Designing a minibinder against a site-specific integrase

The starting design was a small protein of three helices that rested its first two, and the loop between them, against a site-specific integrase. Each effect reported here rests on a computed assessment of the interface, and the structures too were predicted, not measured.

Target sequence: MHKMTQPKLYNRANKLWIKFTLNGELVRKSLNLDNTKANTKLANTQIIPQMILKISSGEFFENENVKQVPTIDEFAEVSFKLHEHHRKLSTLDRISSNYKKHILPHFKGKEITKVKPSDISLWQNTLLKKNLSPKRVKDIRTVLSVIFEDALHDEIIMHNPVRRATQLPRQDSPIIIPFSLDEIKKILEHAQGQFKNFFAVAFFTGMRTGEIIGLKWEDINFDTMELSVNRTIGKGIISTPKTRDSKRTIEILTVLRPYIKEQFKLSGSKNSYVFLNRNDTHFFDSNKIRSYSWKDTLLKANVDYRTVYNTRHTFASMMISQGEDILWVSFMLGHTNTEMTLRKYAKYIKNDKKKRAVFLNNF

Starting binder: MRSDEELEELFERVFRLMAEILAQIDNDELFFDIMRVYQRFRREYENGEAEDPEEVLRRFLEELEERARR

Predicted complex (target, then binder):
Amino acid sequence: MHKMTQPKLYNRANKLWIKFTLNGELVRKSLNLDNTKANTKLANTQIIPQMILKISSGEFFENENVKQVPTIDEFAEVSFKLHEHHRKLSTLDRISSNYKKHILPHFKGKEITKVKPSDISLWQNTLLKKNLSPKRVKDIRTVLSVIFEDALHDEIIMHNPVRRATQLPRQDSPIIIPFSLDEIKKILEHAQGQFKNFFAVAFFTGMRTGEIIGLKWEDINFDTMELSVNRTIGKGIISTPKTRDSKRTIEILTVLRPYIKEQFKLSGSKNSYVFLNRNDTHFFDSNKIRSYSWKDTLLKANVDYRTVYNTRHTFASMMISQGEDILWVSFMLGHTNTEMTLRKYAKYIKNDKKKRAVFLNNF
Amino acid sequence: MRSDEELEELFERVFRLMAEILAQIDNDELFFDIMRVYQRFRREYENGEAEDPEEVLRRFLEELEERARR
């Protein structure tokens, strides 16, 4: 039916073109691709075979500009759909915000195969000028890298240009000064109402504030004096811990027990949640606790400001510095592996000049 | 005999009353001792482990009376 010659790829003005004869007529068409090895491979393995199929079906001349190479914004939609069922809602919102605000304006309409590592480096420079936190810049870069990695796996590109771009400037870790025991005591003495008990839980379990506002009385086992971390609350969403290790049952230390009793006096007959807002329901999120209750408490206690997240850092550093088992600390924190705990807190391990392997001295 | 709804209402009243009593206990040792009994009773009722809910309540009261003699 159709008489066509094998399509041949050729270079014209540093662009890839294709030519062939169809029913005795010469067809020449630009692929709108630079003449590179990666684009040549894409043309031969994907574009030409797909075009042959379209010619067989009669679609080729109806699509005058057969676009085999998506733009970054077109492929980003594909990439997001590939991952959407494996991502929690909060993660999807953060990725979408980072993409729409920082990636899309720069890359919309650009062909995914035409992006060089230098283009990524120039884009990174624009991010570095925006007074974004180093973590935020890294998160934004990661969103773009996943899009290109998916394109690499689909064989649309030969290399992920984000991985070949200049690295982000190295950042020194901030100096995090844990609370001393005296500071903890002052904080708890000056905390008002249920927030005294809230901060005691934070200091003596290392729990995140979202986990604490999600705590229910049924999560506490008074026979074993353990509590189970079964949920977290953020932005009004009640969710399970992200990983199996984050869902955990942890010890209620003796020092914490009086605070649990006092909290029962305030809320135990009112609601299944341990910590309640003014309407005697669970908190929507921890924002006002972190920004108002915590800050007010530190001011009254005459303690230098540190974020409430530092209670968790203090728990870990305090326990490790006093010789507690780092595996136990890692478990209390809900870390998926102890490498995370070691990377953050190894410097607090007591470093005595002690002789090693003493049990072997009498071998 | 009492309907399931009447029993459920009774136990909810008992739970509420016990939480109020526990909230008034200042002694730590006594609080946690009674709290353990209360929580065990509540779990036994809520999990449906007891064949006779009134027997569960009676055992609970006996344990409370035992502790009150202290």

Residues numbered above 200 belong to the target, and all others to the binder. The site combined a helical surface, from R257 to S269, with a loop carrying F222. On helix 1 of the binder, A19 and L22 lay against F264, and A23 against K265. D26 and D28 formed salt bridges with K265 and K261. On helix 2, F31 covered K261 and F264, F32 and R36 met F222, and M35 spanned both target phenylalanines. Q39 hydrogen-bonded to the backbone of I220 and F222. Each mutant was built on, and compared with, the best design so far, called the baseline.

With E8R/M18Q/R59E in place, the baseline was predicted to remain the better binder. These positions, in helices 1 and 3, had no stable contact with the target before or after, so the contacts did not explain the loss.

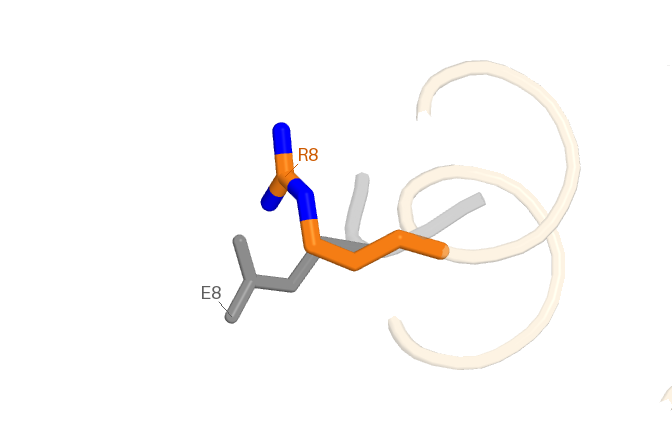
E8R, with no target residue near enough to draw; close-ups show old side chains in gray, new ones in orange and target residues in blue. Each close-up shows one of several predicted models, with close polar atoms joined by dashes; a bond that most other predictions lack is treated as absent in the text.

The predicted affinity of F32W/M35L/F41L came out ahead. On helix 2, W32 kept the contacts with F222, M225, R257 and K261 and also reached I260, as a larger ring might. L35 still spanned F222 and F264, while L41 stayed out of the interface. Elsewhere R16 gained contact with S269. Fuller nonpolar packing was a plausible cause, though no substitution was tested alone. This mutant became the baseline.

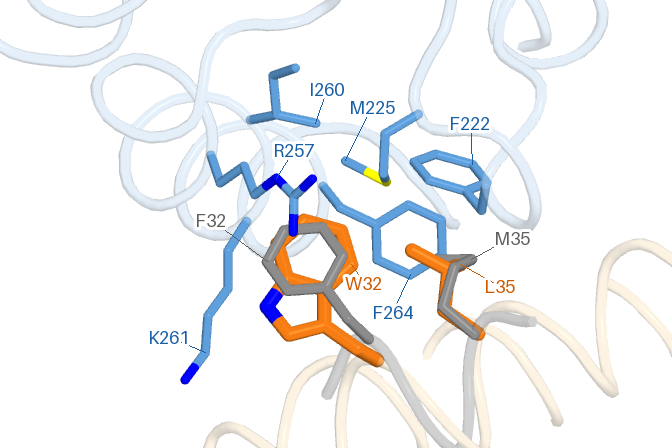
F32W and M35L with target F222, M225, R257, I260, K261 and F264.

R16H/L22I/Q39E/E46D seemed, in the prediction, to diminish affinity. H16 added a hydrogen bond to the backbone of S269, I22 still met F264, and D46 escaped a like-charge encounter with E218. However, E39 lost the hydrogen bonds to I220 and F222. A carboxylate cannot donate to backbone carbonyls as an amide can, which may have outweighed the gains.

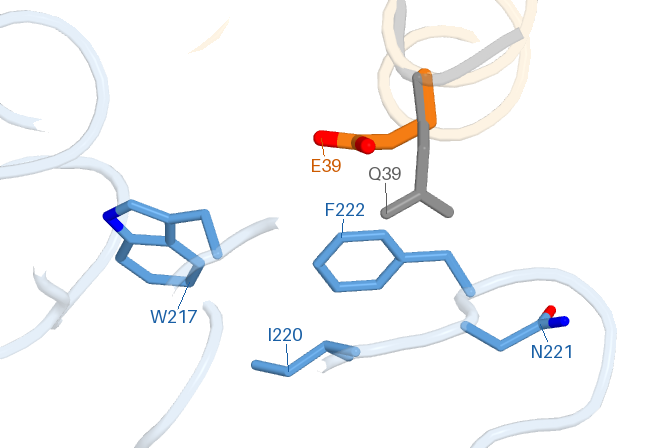
Q39E with target W217, I220, N221 and F222.

Predicted binding after R16M/E20H/D28E/Q39L was greatly reduced. The mutant could not be placed reliably on the target, so its new contacts were unknown. Leucine could not have made the side-chain hydrogen bonds of Q39, but the salt bridge from D28 to K261 and the contacts of R16 and E20 around S269 were also at stake.

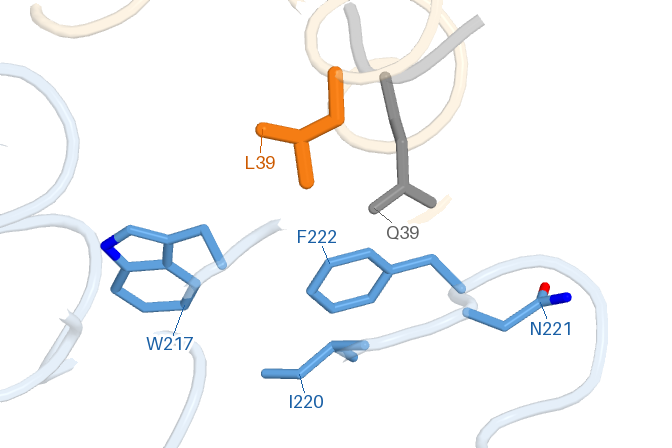
Q39L with target W217, I220, N221 and F222.

Swapping in R16Q/A19S/D26Q/L35F gave a much weaker predicted binder, with no dependable binding position. Glutamine removed the charge that D26 had offered K265, and serine put a hydroxyl beside F264. Phenylalanine may also have been too bulky for the place L35 held between the two target rings.

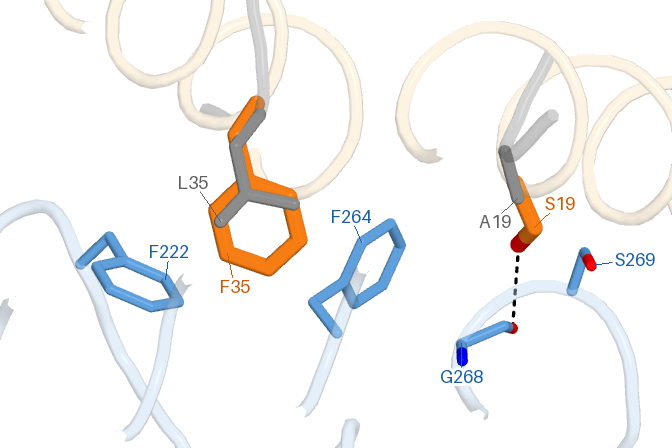
A19S and L35F with target F222, F264, G268 and S269.

When we introduced L22R/A23D/L35Q, we saw far looser predicted binding and no trustworthy complex. L22, A23 and L35 had supplied nonpolar contact with F264, K265 and F222. Making them all charged or polar probably raised the cost of excluding water from that surface.

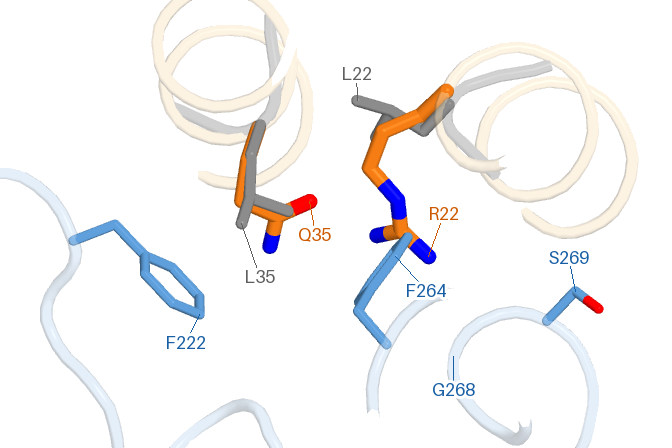
L22R and L35Q, laid onto the earlier design's pose, with target F222, F264, G268 and S269.

With R16K/L22Y/F31M in place, the baseline was predicted to be by far the better binder, and the mutant's placement was uncertain. L22 and F31 had both touched F264. A large tyrosine at one and a flexible methionine at the other may have spoiled that fit, although the shorter lysine near S269 could also have contributed.

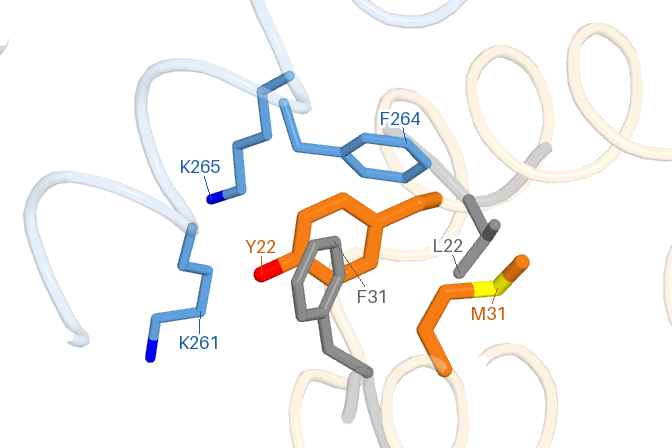
L22Y and F31M with target K261, F264 and K265.

The predicted affinity of A19K/L22M/Q39A came out far behind. K19 reached G268 and hydrogen-bonded to its backbone, and M22 stayed against F264. A39 still touched F222 but made no hydrogen bonds, while R16 lost S269 and A23 lost K265. The long lysine may have disturbed the close approach of helix 1, despite its added bond.

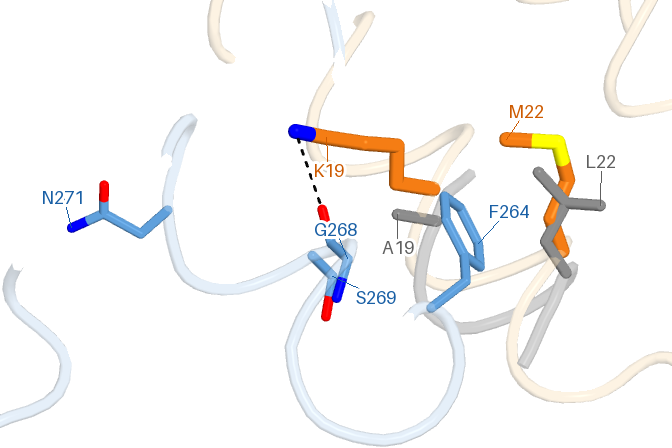
A19K and L22M with target F264, G268, S269 and N271.

A19E/E20K/A23L/R36Y seemed to diminish predicted affinity sharply, and the binder shifted. E19 kept S269 but lost F264, K20 made no lasting contact, L23 stayed against K265, and Y36 met D223 as well as F222. The salt bridge from D26 to K265 disappeared, and Q39 traded its hydrogen bond to F222 for one to W217. A charge at position 19 probably suited the aromatic surface poorly.

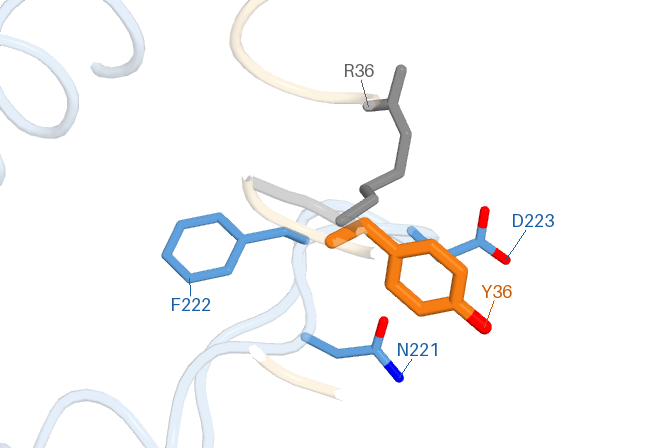
R36Y with target N221, F222 and D223.

Computed binding after A19F/L22M/Q39I/R43M was greatly reduced, and no reliable arrangement emerged. Phenylalanine demanded much more room than A19 had occupied by F264 and S269. Isoleucine removed the amide of Q39, and methionine removed a positive charge that had grazed D223. Extra hydrophobicity was evidently not enough.

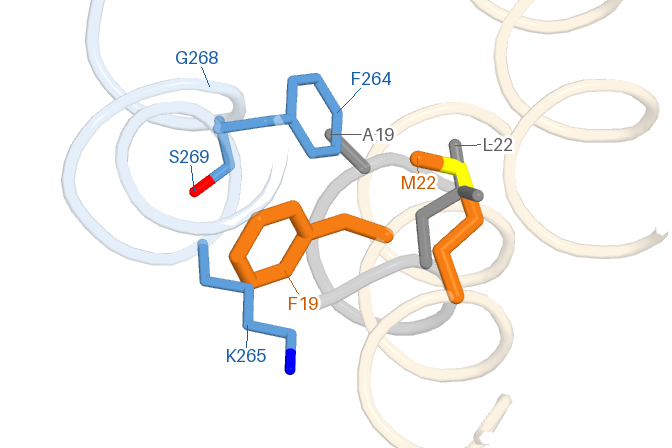
A19F and L22M with target F264, K265, G268 and S269.

Swapping in N27E/D28Q/R36W produced a much weaker predicted binder whose position was unresolved. Glutamine could not keep the salt bridge from D28 to K261, and a glutamate at the neighbouring loop position apparently did not compensate. Tryptophan might also have crowded F222, where the flexible R36 had lain.

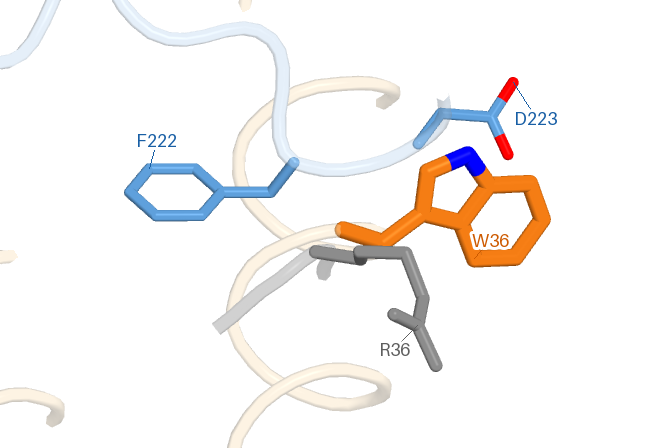
R36W with target F222 and D223.

When we introduced L22I/A23I/L35N/Q39A, we saw roughly steady predicted binding, and the baseline was kept. The binder shifted, with I22 and I23 both against F264, N35 still touching F222 and F264, and A39 meeting N221 and F222. F15 gained W217 and F264. This new packing may have offset the lost hydrogen bonds of Q39 and D26 and the lost contact between W32 and I260. Neither L35 nor Q39 was therefore indispensable in every arrangement.

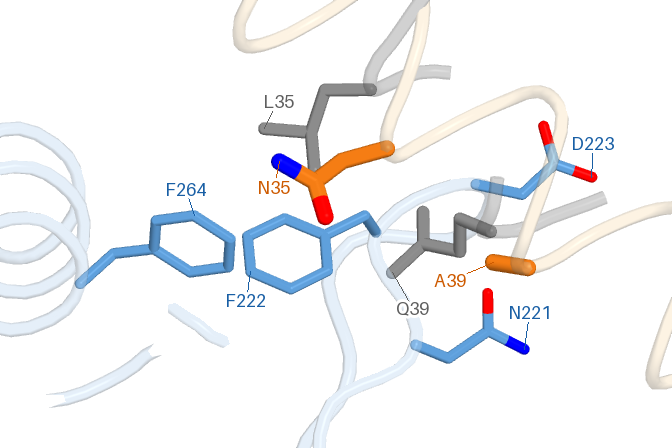
Q39A and L35N with target N221, F222, D223 and F264, the old binder laid onto the new pose.

With A23S/Q24A/N27S/W32F in place, the baseline was predicted to be much the better binder. S23 still met K265, A24 stayed clear of the target, and S27 only brushed K261, as N27 had. F32, however, reached neither M225 nor I260, and R16 lost S269. This supported a role for the larger ring at position 32, without isolating it.

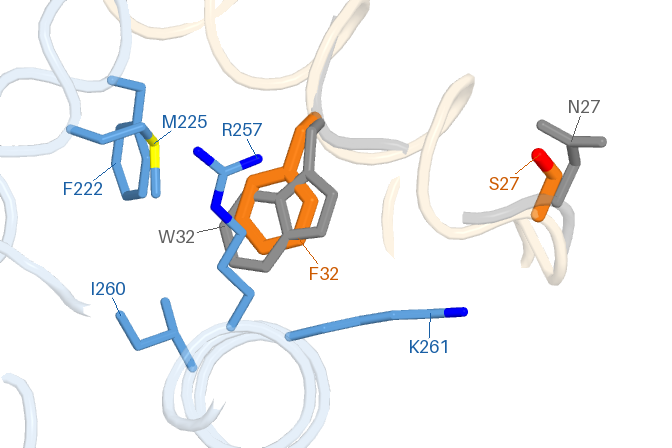
W32F and N27S with target F222, M225, R257, I260 and K261, the old binder laid onto the new pose.

The predicted affinity of R16M/D28N/R36Q/Q39L came out far behind, with no credible complex to inspect. The mutant gave up the charge facing K261, the arginines by S269 and F222, and the amide that bonded to the target loop. Losing polar anchors on both sides of the site was a likely explanation.

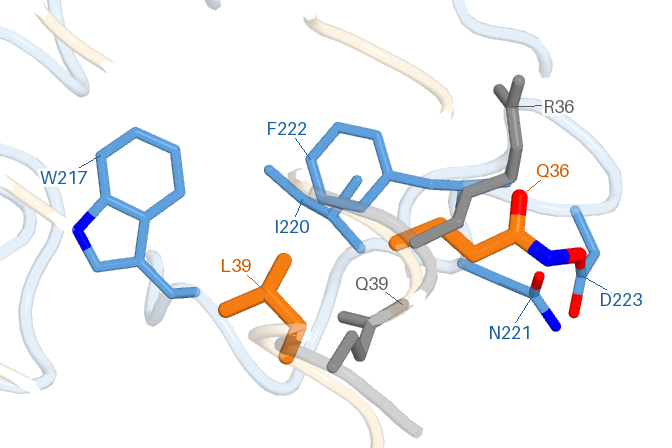
Q39L and R36Q with target W217, I220, N221, F222 and D223.

D26E/D33E/E54A/E63A seemed to leave predicted affinity intact, and the baseline stayed. E26 preserved both the backbone hydrogen bond with K261 and the salt bridge with K265, suggesting that this loop position accepted either length of acid. The other substitutions, on helices 2 and 3, lay outside the interface.

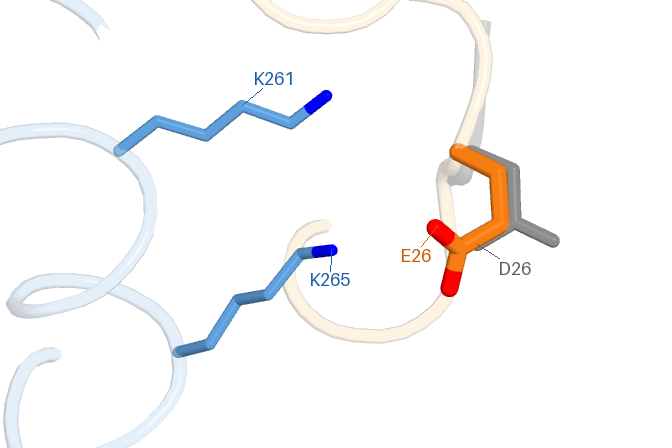
D26E with target K261 and K265, the old binder laid onto the new pose.

Predicted binding after E29R/Y38R/E54A/E63A was improved. On helix 2, R38 reached F264, which Y38 had not, and arginine can lay its long chain and flat tip against an aromatic ring. R29 and the alanines made no stable target contact, but F31 gained K265 and R40 formed a salt bridge with D223. Since E54A and E63A had also appeared in the preceding, neutral mutant, the arginines were the likelier cause. All four substitutions entered the new baseline.

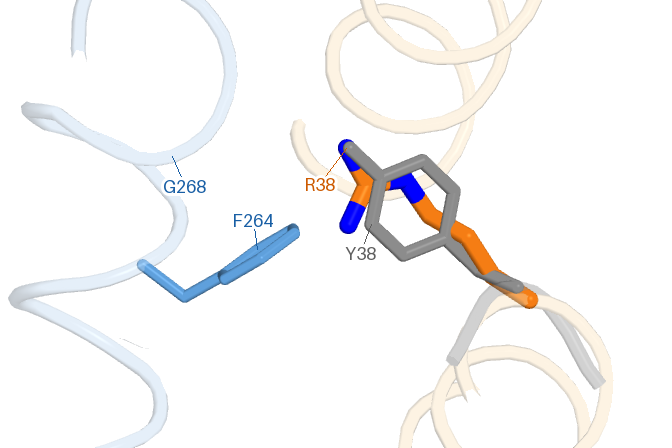
Y38R with target F264 and G268.

Swapping in R16D/F31Y/L35A/R40K gave a much weaker predicted binder that could not be positioned with confidence. Alanine removed most of the side chain spanning F222 and F264, and tyrosine added a hydroxyl where F31 had fitted against K261, F264 and K265. Lysine kept the charge facing D223 but changed its geometry, while R16 had only skimmed S269. The losses could not be apportioned.

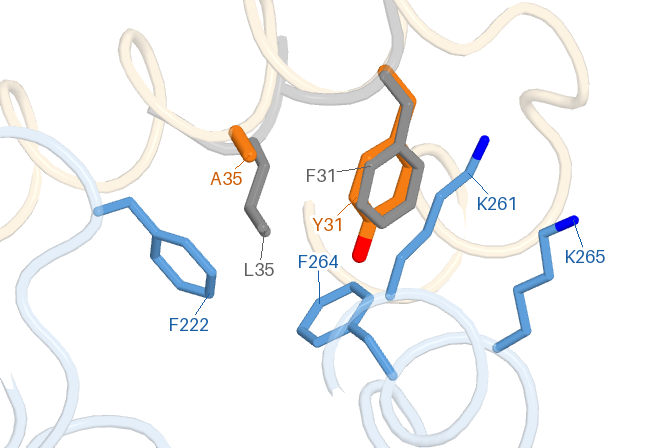
F31Y and L35A with target F222, K261, F264 and K265.

The best design overall thus carried F32W/M35L/F41L and E29R/Y38R/E54A/E63A. It was predicted to bind far better than the start, with a confidently modelled interface.

Final binder: MRSDEELEELFERVFRLMAEILAQIDNDRLFWDILRVRQRLRREYENGEAEDPAEVLRRFLEALEERARR

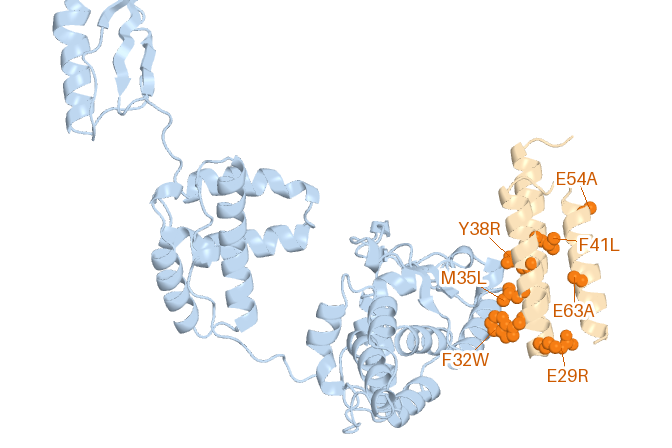
The whole final complex, with the target pale blue, the binder pale orange and side chains that differ from the start as orange spheres.

Taken together, the predictions favored a fitted, largely nonpolar core over the target's F222 and F264. It comprised a small alanine at 19, an aliphatic residue at 22, phenylalanine at 31, leucine at 35 and a tryptophan at 32 large enough to reach I260, with R38 adding cover for F264. Around it they favored acids at 26 and 28 for K265 and K261, arginines at 40 and 43 for D223, and R36 and Q39 to hydrogen-bond with the target loop's backbone.

The predictions disfavored mutants with bulk or charge at 19, arginine or tyrosine at 22, an aromatic residue at 36, or a neutral residue at 26 or 28. Replacing Q39 or putting a polar residue at 35 was tolerated only when the binder shifted and found other packing. Because the substitutions always came in groups, these preferences remained inferences about each position.